# Reading a nanobody interface through its substitutions

The starting design is a nanobody (VHH) modelled against an SRPBCC domain-containing protein from Streptococcus hyovaginalis. Every structure and binding effect here is computed, and none is measured.

Target sequence: MQSQLHQRDGYWYHRMAFQYPMSQADVWEYLTKTEKLSSWFPELEASEKAWHFVMVDFREDLPFLECLPEKKLAVQWDQAVVTFSLTEDGLVFQEKIPVSYQNEFADAIKDMVGWAVHMERLEALFNGESLPDFEPLIAKWEKYLRQESAKHVL

Starting binder: EVQLVESGGRLVRTGGSLRLSCAASGFIANIYIWGWFRQAPGKEREVVAAINDFPTLRWHADFVKGRFTISRDNAKNTVYLQMNSLKPEDTAVYYCAAVKSSSRDLRWDYWGQGTQVTVSS

Predicted structure:
Amino acid sequence: MQSQLHQRDGYWYHRMAFQYPMSQADVWEYLTKTEKLSSWFPELEASEKAWHFVMVDFREDLPFLECLPEKKLAVQWDQAVVTFSLTEDGLVFQEKIPVSYQNEFADAIKDMVGWAVHMERLEALFNGESLPDFEPLIAKWEKYLRQESAKHVL
Amino acid sequence: EVQLVESGGRLVRTGGSLRLSCAASGFIANIYIWGWFRQAPGKEREVVAAINDFPTLRWHADFVKGRFTISRDNAKNTVYLQMNSLKPEDTAVYYCAAVKSSSRDLRWDYWGQGTQVTVSS
């Protein structure tokens, strides 16, 4: 798993990249078919134009901002935009989130940790590995992303 | 056993602001999703807002969008509801609820006792 964190124009850009041992069409199904998507992100369902975050009492629609079949998917996720780009060379994930993204006690770093954990789980799934426990991954990515973000003083 | 305790409900004037808190105590469970519900006299309980953990996704019912904001503090096992531009129709008992992280059926496992919010004209 490759990772780079950059700050530009008031946004964090967190890029993660890894290769996959299957076709782009197969990987695309893990983003756009409910059964495959829910195998790495259980709360998500997919339709033609959106992801849906589904709970017993509510459903939040997460519209696709860009959908190029087997090539690119961009999804509005709260105040973030998450982008999946597929090529022969692998999957590139990018989260774009405001530096000022926070409520009183959460911050953009914690949101980026969440996506990093899901990407590690997706990589493991593509490689036929057991899904890793998320608590160790949360600790790993929080330490890393807080260290990387500190390099962008102001 | 996890116990949820709400606080902060009181009387405020129309157009005012209020912040509700809900803290978890007892045996600490990983809370995956927090929610706020409300119940006005003679009405069904309705979901107001929810927030999940990692990655953060906040959801607000249409009738409170732009006025209420859910937030959380993981270190304190606490969820908040910031309520701005309050209207008389926001008068209700407000309940917090939680889904534990081990739950795969995404049901509300824990409920608070409620806190009264009253908005006067």

Numbering is sequential along each chain, with no antibody scheme. CDR2 dominates the interface: binder P55 nestles among target F41, W77, G114 and W115, while binder T56 makes backbone hydrogen bonds to target W77 and D111. CDR1 and CDR3 lie over target E43 and M55, and the framework reaches target D57, E104 and F105.

Each variant is built on and compared with the parent sequence, the best design so far. Substitutions carry forward only where stated.

## 1. F54Y and S101Y

Binder F54 rests against target G114 and I138, while binder S101 has no stable partner. The variant is predicted to outperform the parent sequence and replaces it.

Binder Y54 adds contacts with target K110 and V113 and a hydrogen bond to target E142, and binder Y101 meets target F134. Either tyrosine could help by covering more helical surface.

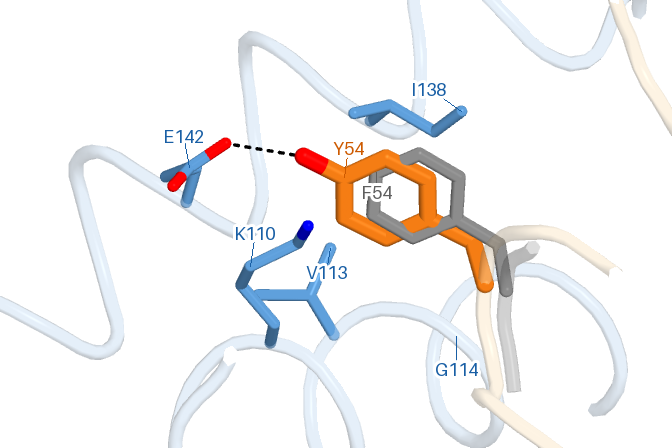
F54Y, with the old side chain gray, the new one orange, and target K110, V113, G114, I138 and E142 blue. In every panel, a dashed line is a polar contact in that particular model; a bond that most other predictions lack is treated as absent in the text.

## 2. N30K and L57Q

Binder N30 hydrogen-bonds to target E135, and binder L57 lies against target F53, E60, L62 and W77. According to the prediction, these substitutions make the binder far worse at holding the target.

No reliable pose emerges. A polar amide may suit leucine's largely hydrophobic site poorly, though N30K could also contribute.

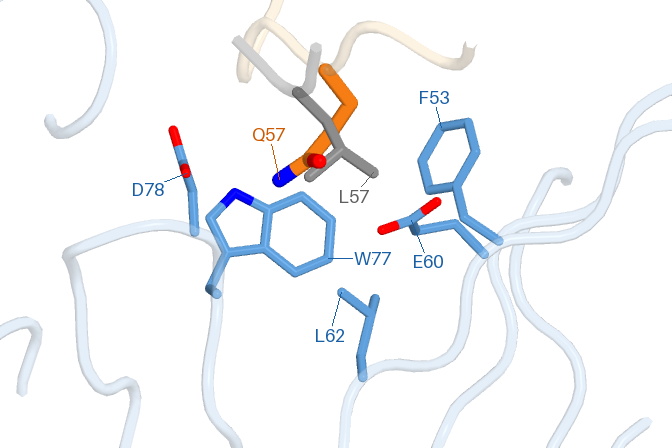
L57Q beside target F53, E60, L62, W77 and D78.

## 3. P55N and W108V

Binder P55 touches target W77, D111, G114 and W115. Binder W108 hydrogen-bonds to target D57 and leans on target F58. If both substitutions were made, binding would probably be severely compromised.

The binder cannot be placed with confidence, so contacts cannot tell us which loss matters.

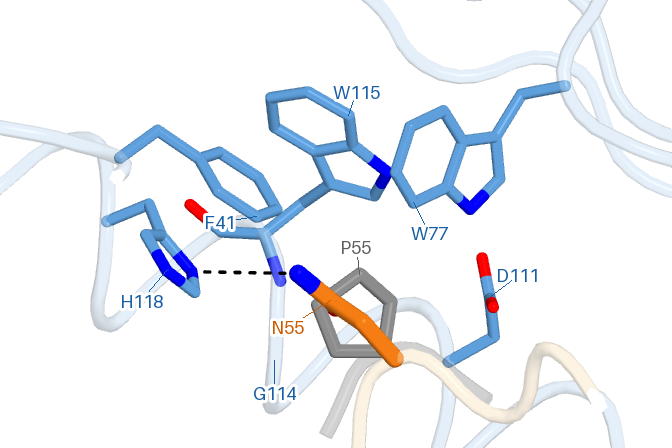
P55N among target F41, W77, D111, G114, W115 and H118.

## 4. N52I and W108F

Binder N52 touches target F53, and binder W108 engages target D57 and F58. For this variant, binding probably improves, and both substitutions carry forward.

Binder I52 spans target F53 and F58, while binder F108 finds no lasting contact. Isoleucine plausibly suits this aromatic patch better than asparagine, but neither substitution is tested alone, and contacts around target F105 also rearrange.

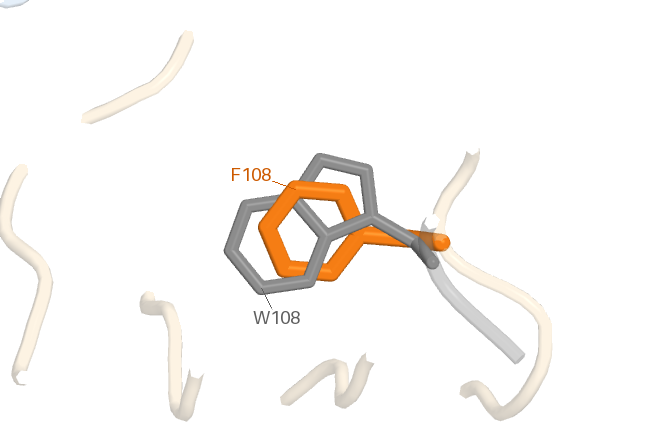
W108F, with the old binder laid onto the new pose and no target residue close enough to draw.

## 5. T56V and Y101H

Besides its backbone bonds, binder T56 contacts target Y101, F105 and A106. The binder's own Y101 touches target F134 and I138 and hydrogen-bonds to target H118. The variant is expected to perform about like the parent sequence, which stays.

Binder V56 keeps the backbone bonds, suggesting that threonine's hydroxyl is dispensable. Binder H101 retains only target F134.

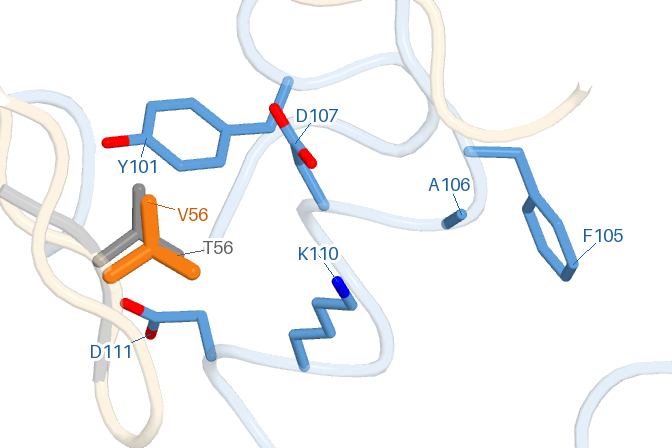
T56V near target Y101, F105, A106, K110 and D111.

## 6. N30S and Y54F

Binder N30 hydrogen-bonds to target E135, and binder Y54 covers target K110, V113, G114 and I138. The prediction is that this pair makes the binder worse at holding the target.

Binder S30 lets go of target E135, while binder F54 preserves the ring's packing. Losing either the amide or the hydroxyl could be responsible.

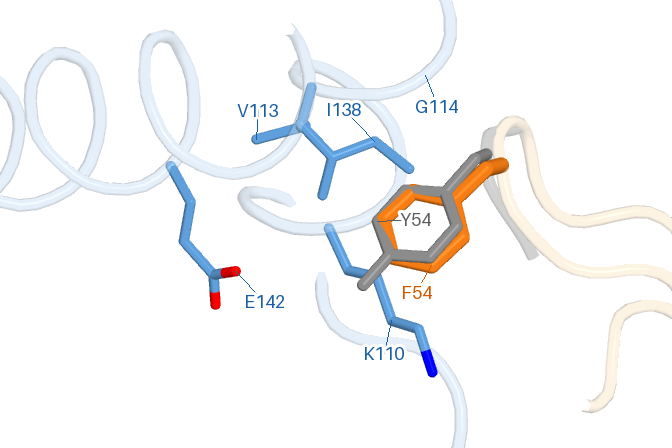
Y54F beside target K110, V113, G114, I138 and E142.

## 7. P55Q and W59F

Binder P55 occupies the pocket formed by target F41, W77, D111, G114 and W115, and binder W59 touches target F58. With these substitutions, binding would probably be greatly impaired.

Binder F59 still meets target F58, but binder Q55 reaches only target F41 and W77. It also takes over binder T56's backbone bond to target W77, suggesting that the loop shifts.

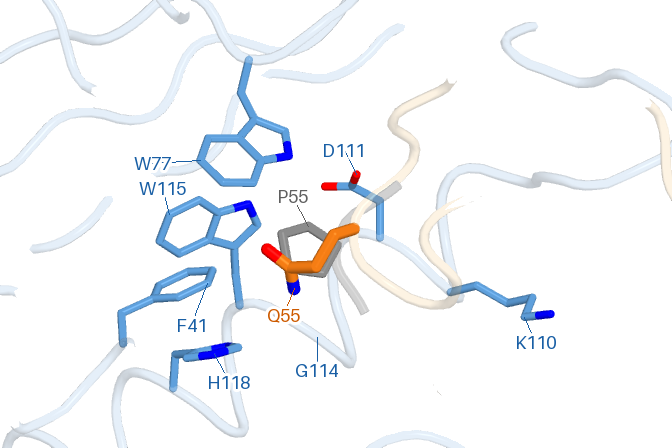
P55Q among target F41, W77, D111, G114 and W115.

## 8. P55H and S102N

Binder P55 sits in the same pocket, while binder S102 grazes target E135. For this variant, binding probably deteriorates sharply.

Binder H55 contacts much of the pocket and hydrogen-bonds to target H118, and binder N102 has no regular partner. Binder T56 again loses its bond to target W77. New contacts may not compensate for an altered backbone.

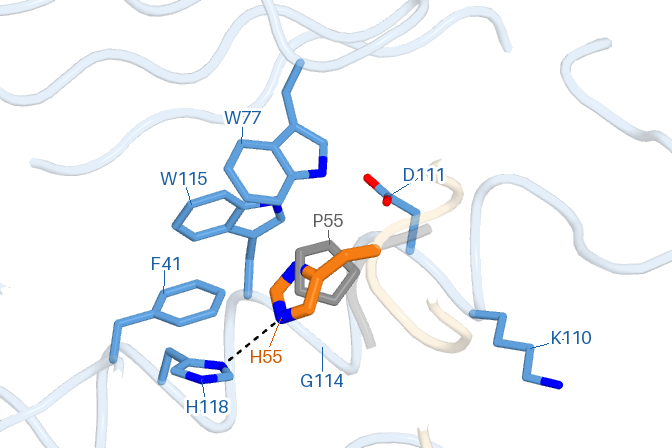
P55H with target F41, W77, G114, W115 and H118.

## 9. P55Q and R104S

Binder P55 fills its aromatic pocket, whereas binder R104 only brushes target D133. The variant is predicted to fall far short of the parent sequence.

Binder Q55 hydrogen-bonds to target H118, binder S104 makes no stable contact, and binder T56's bond to target W77 disappears. This recurring pattern points toward proline's ring setting the loop's shape.

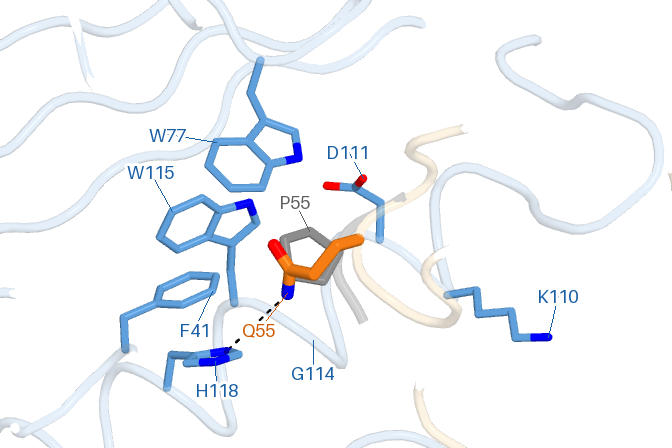
P55Q near target F41, W77, G114, W115 and H118.

## 10. I51F and W59Q

Binder I51 rests on target F105, and binder W59 on target F58. According to the prediction, these substitutions weaken the binder's hold.

Both new residues keep those partners, but binder I52 loses target F58. Glutamine may support this aromatic patch less well, or phenylalanine's bulk may disturb the loop.

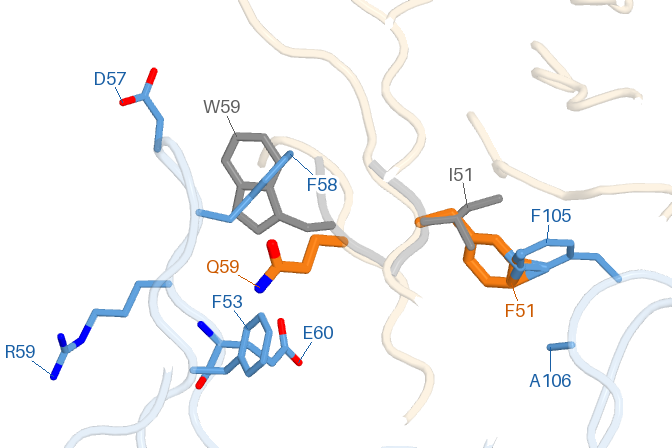
W59Q and I51F with target F53, F58, E60 and F105.

## 11. R58I and W59F

Binder R58 forms a salt bridge with target E104 and touches target F105, while binder W59 meets target F58. If both were replaced, binding would probably be little affected, so the parent sequence stays.

Binder I58 only skims the target, and binder F59 keeps target F58. The salt bridge appears dispensable, and a smaller ring seems adequate at binder position 59.

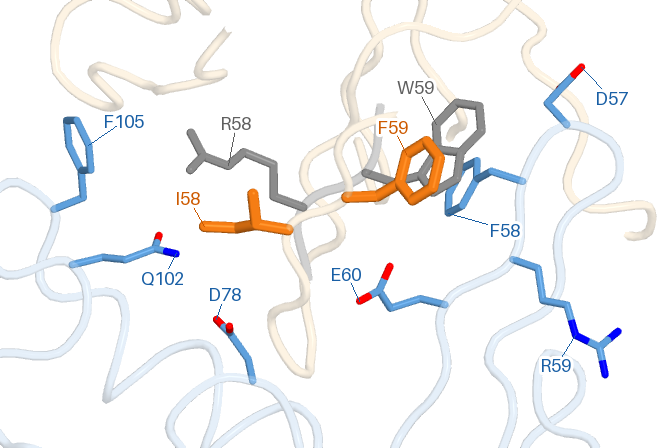
W59F and R58I near target F58, E60, D78, Q102 and F105.

## 12. P55Y and L57M

Binder P55 and L57 both touch target W77, the proline from its pocket and the leucine from beside target F53. For this variant, binding probably deteriorates greatly.

There is no dependable pose to inspect. Loop disruption would fit the earlier proline replacements, though methionine's share is unknown.

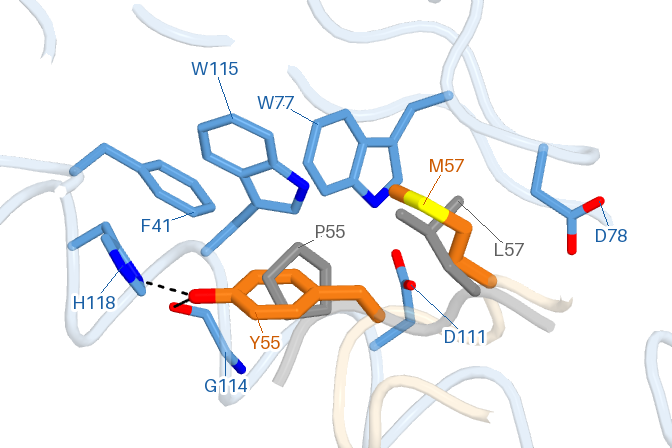
P55Y and L57M among target F41, W77, D78, G114 and W115.

## 13. S102G

Binder S102 makes only glancing contact with target E135. The variant is predicted to outperform the parent sequence and takes its place.

Binder G102 has no persistent partner, but binder I33 gains target F53 and binder R107 gains target V56. The benefit seems indirect: glycine permits backbone angles that may let CDR3 settle more comfortably.

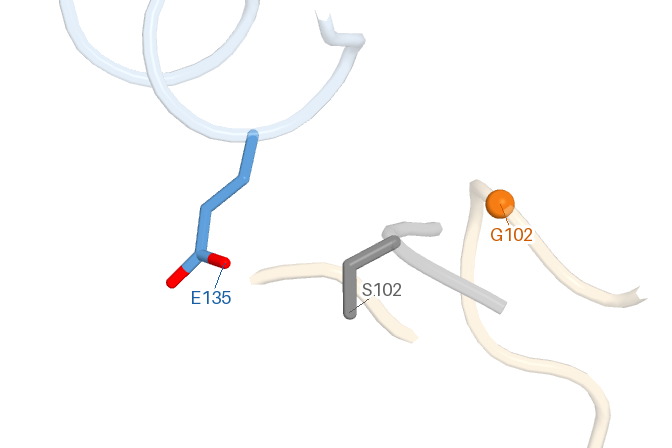
S102G beside target E135.

## 14. R104V and L106K

Binder R104 has no stable contact, while binder L106 lies against target P42, E43 and M55. According to the prediction, the pair makes the binder better at holding the target, and both carry forward.

Binder K106 keeps target M55, hydrogen-bonds to the backbone of target P42 and pairs backbone to backbone with target V56. Lysine offers both a hydrocarbon stem and a polar tip, which may suit this site. Binder V104 remains unengaged but could influence loop shape.

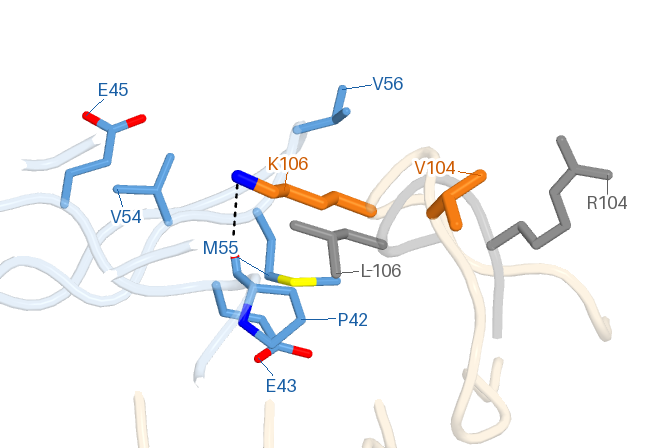
L106K and R104V with target P42, E43, M55 and V56.

## 15. I33N and P55F

Binder I33 covers target F53 and M55, and binder P55 sits in its pocket by target W77. Were these substitutions made, binding would probably suffer badly.

Binder N33 scarcely reaches the target. Binder F55 contacts the pocket, but the bonds from binder T56 to target W77 and from binder Y54 to target E142 vanish. Lost hydrophobic packing and loop distortion may both contribute.

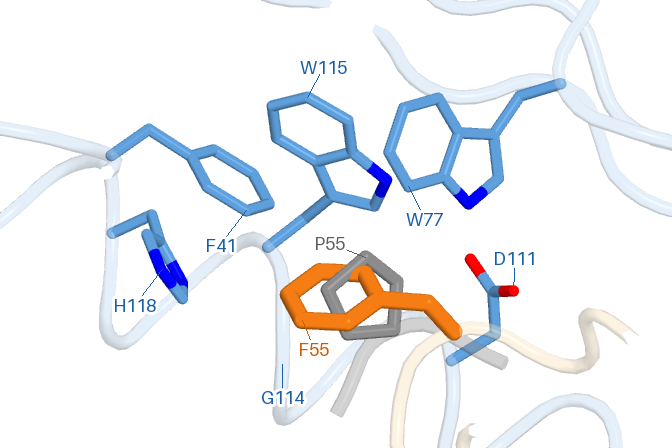
P55F among target F41, W77, G114, W115 and H118.

## 16. Y54L

Binder Y54 spans target K110, V113, G114 and I138 and hydrogen-bonds to target E142. For the Y54L variant, binding probably deteriorates.

Binder L54 retains only target G114. Leucine apparently lacks the reach and flat surface to cover this site, and its side chain cannot hydrogen-bond.

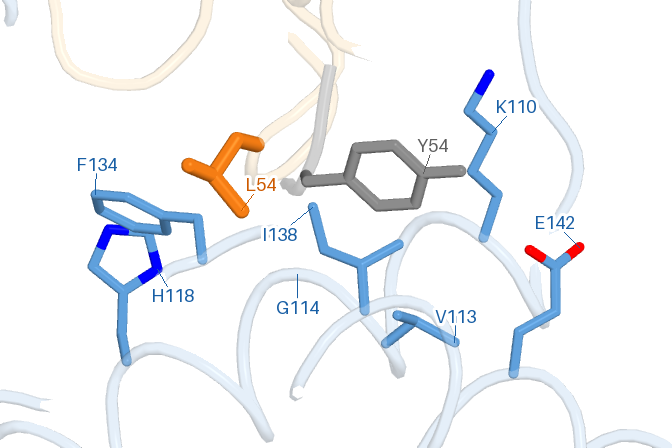
Y54L beside target K110, V113, G114, I138 and E142.

## 17. D53E and T56V

Binder D53 forms a salt bridge with target K110, and binder T56 touches target F105 and A106. The variant is expected to perform much like the parent sequence, which is retained.

Binder E53 preserves the salt bridge, and binder V56 the backbone bonds. These conservative substitutions seem tolerated, although nearby contacts shift and binder Y54 loses its bond to target E142.

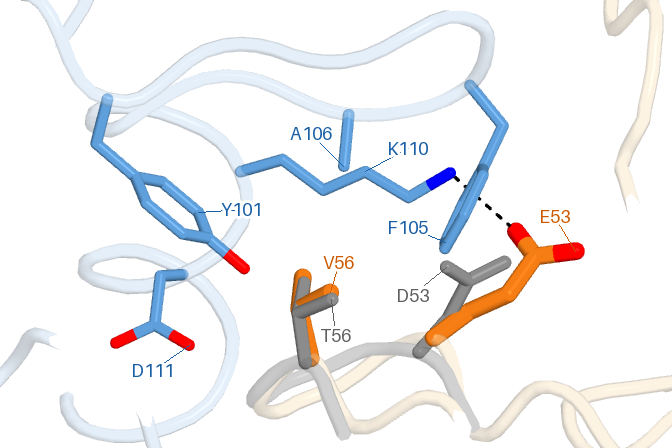
T56V and D53E near target F105, A106, K110 and D111.

## What the predictions favor

The best design is variant 14, carrying N52I, F54Y, S101Y, S102G, R104V, L106K and W108F. Its interface is modelled with confidence, and it is predicted to bind far better than the start.

Final binder: EVQLVESGGRLVRTGGSLRLSCAASGFIANIYIWGWFRQAPGKEREVVAAIIDYPTLRWHADFVKGRFTISRDNAKNTVYLQMNSLKPEDTAVYYCAAVKYGSVDKRFDYWGQGTQVTVSS

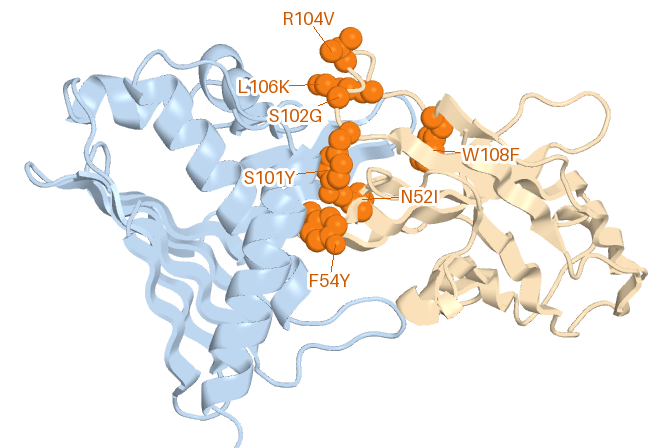
The final complex, with the target pale blue, the binder pale orange and side chains that differ from the start as orange spheres.

The predictions favor an interface carried by binder CDR2: tyrosine at 54 against the helices, proline at 55 in the aromatic pocket, and a backbone at 56 that bonds to target W77 and D111, with either threonine or valine. Around this core, they favor aliphatic binder residues at 33, 51, 52 and 57 and an aromatic at 59, although that evidence comes from paired substitutions. Either acidic residue serves at binder position 53. In CDR3, the favored combination has tyrosine at 101, glycine at 102 and lysine at 106.

Above all, the predictions argue against replacing binder P55: every variant that does so fares far worse, though each carries another substitution. They also discourage leucine at binder position 54 and, less directly, polar side chains against target F53, F58 and W77.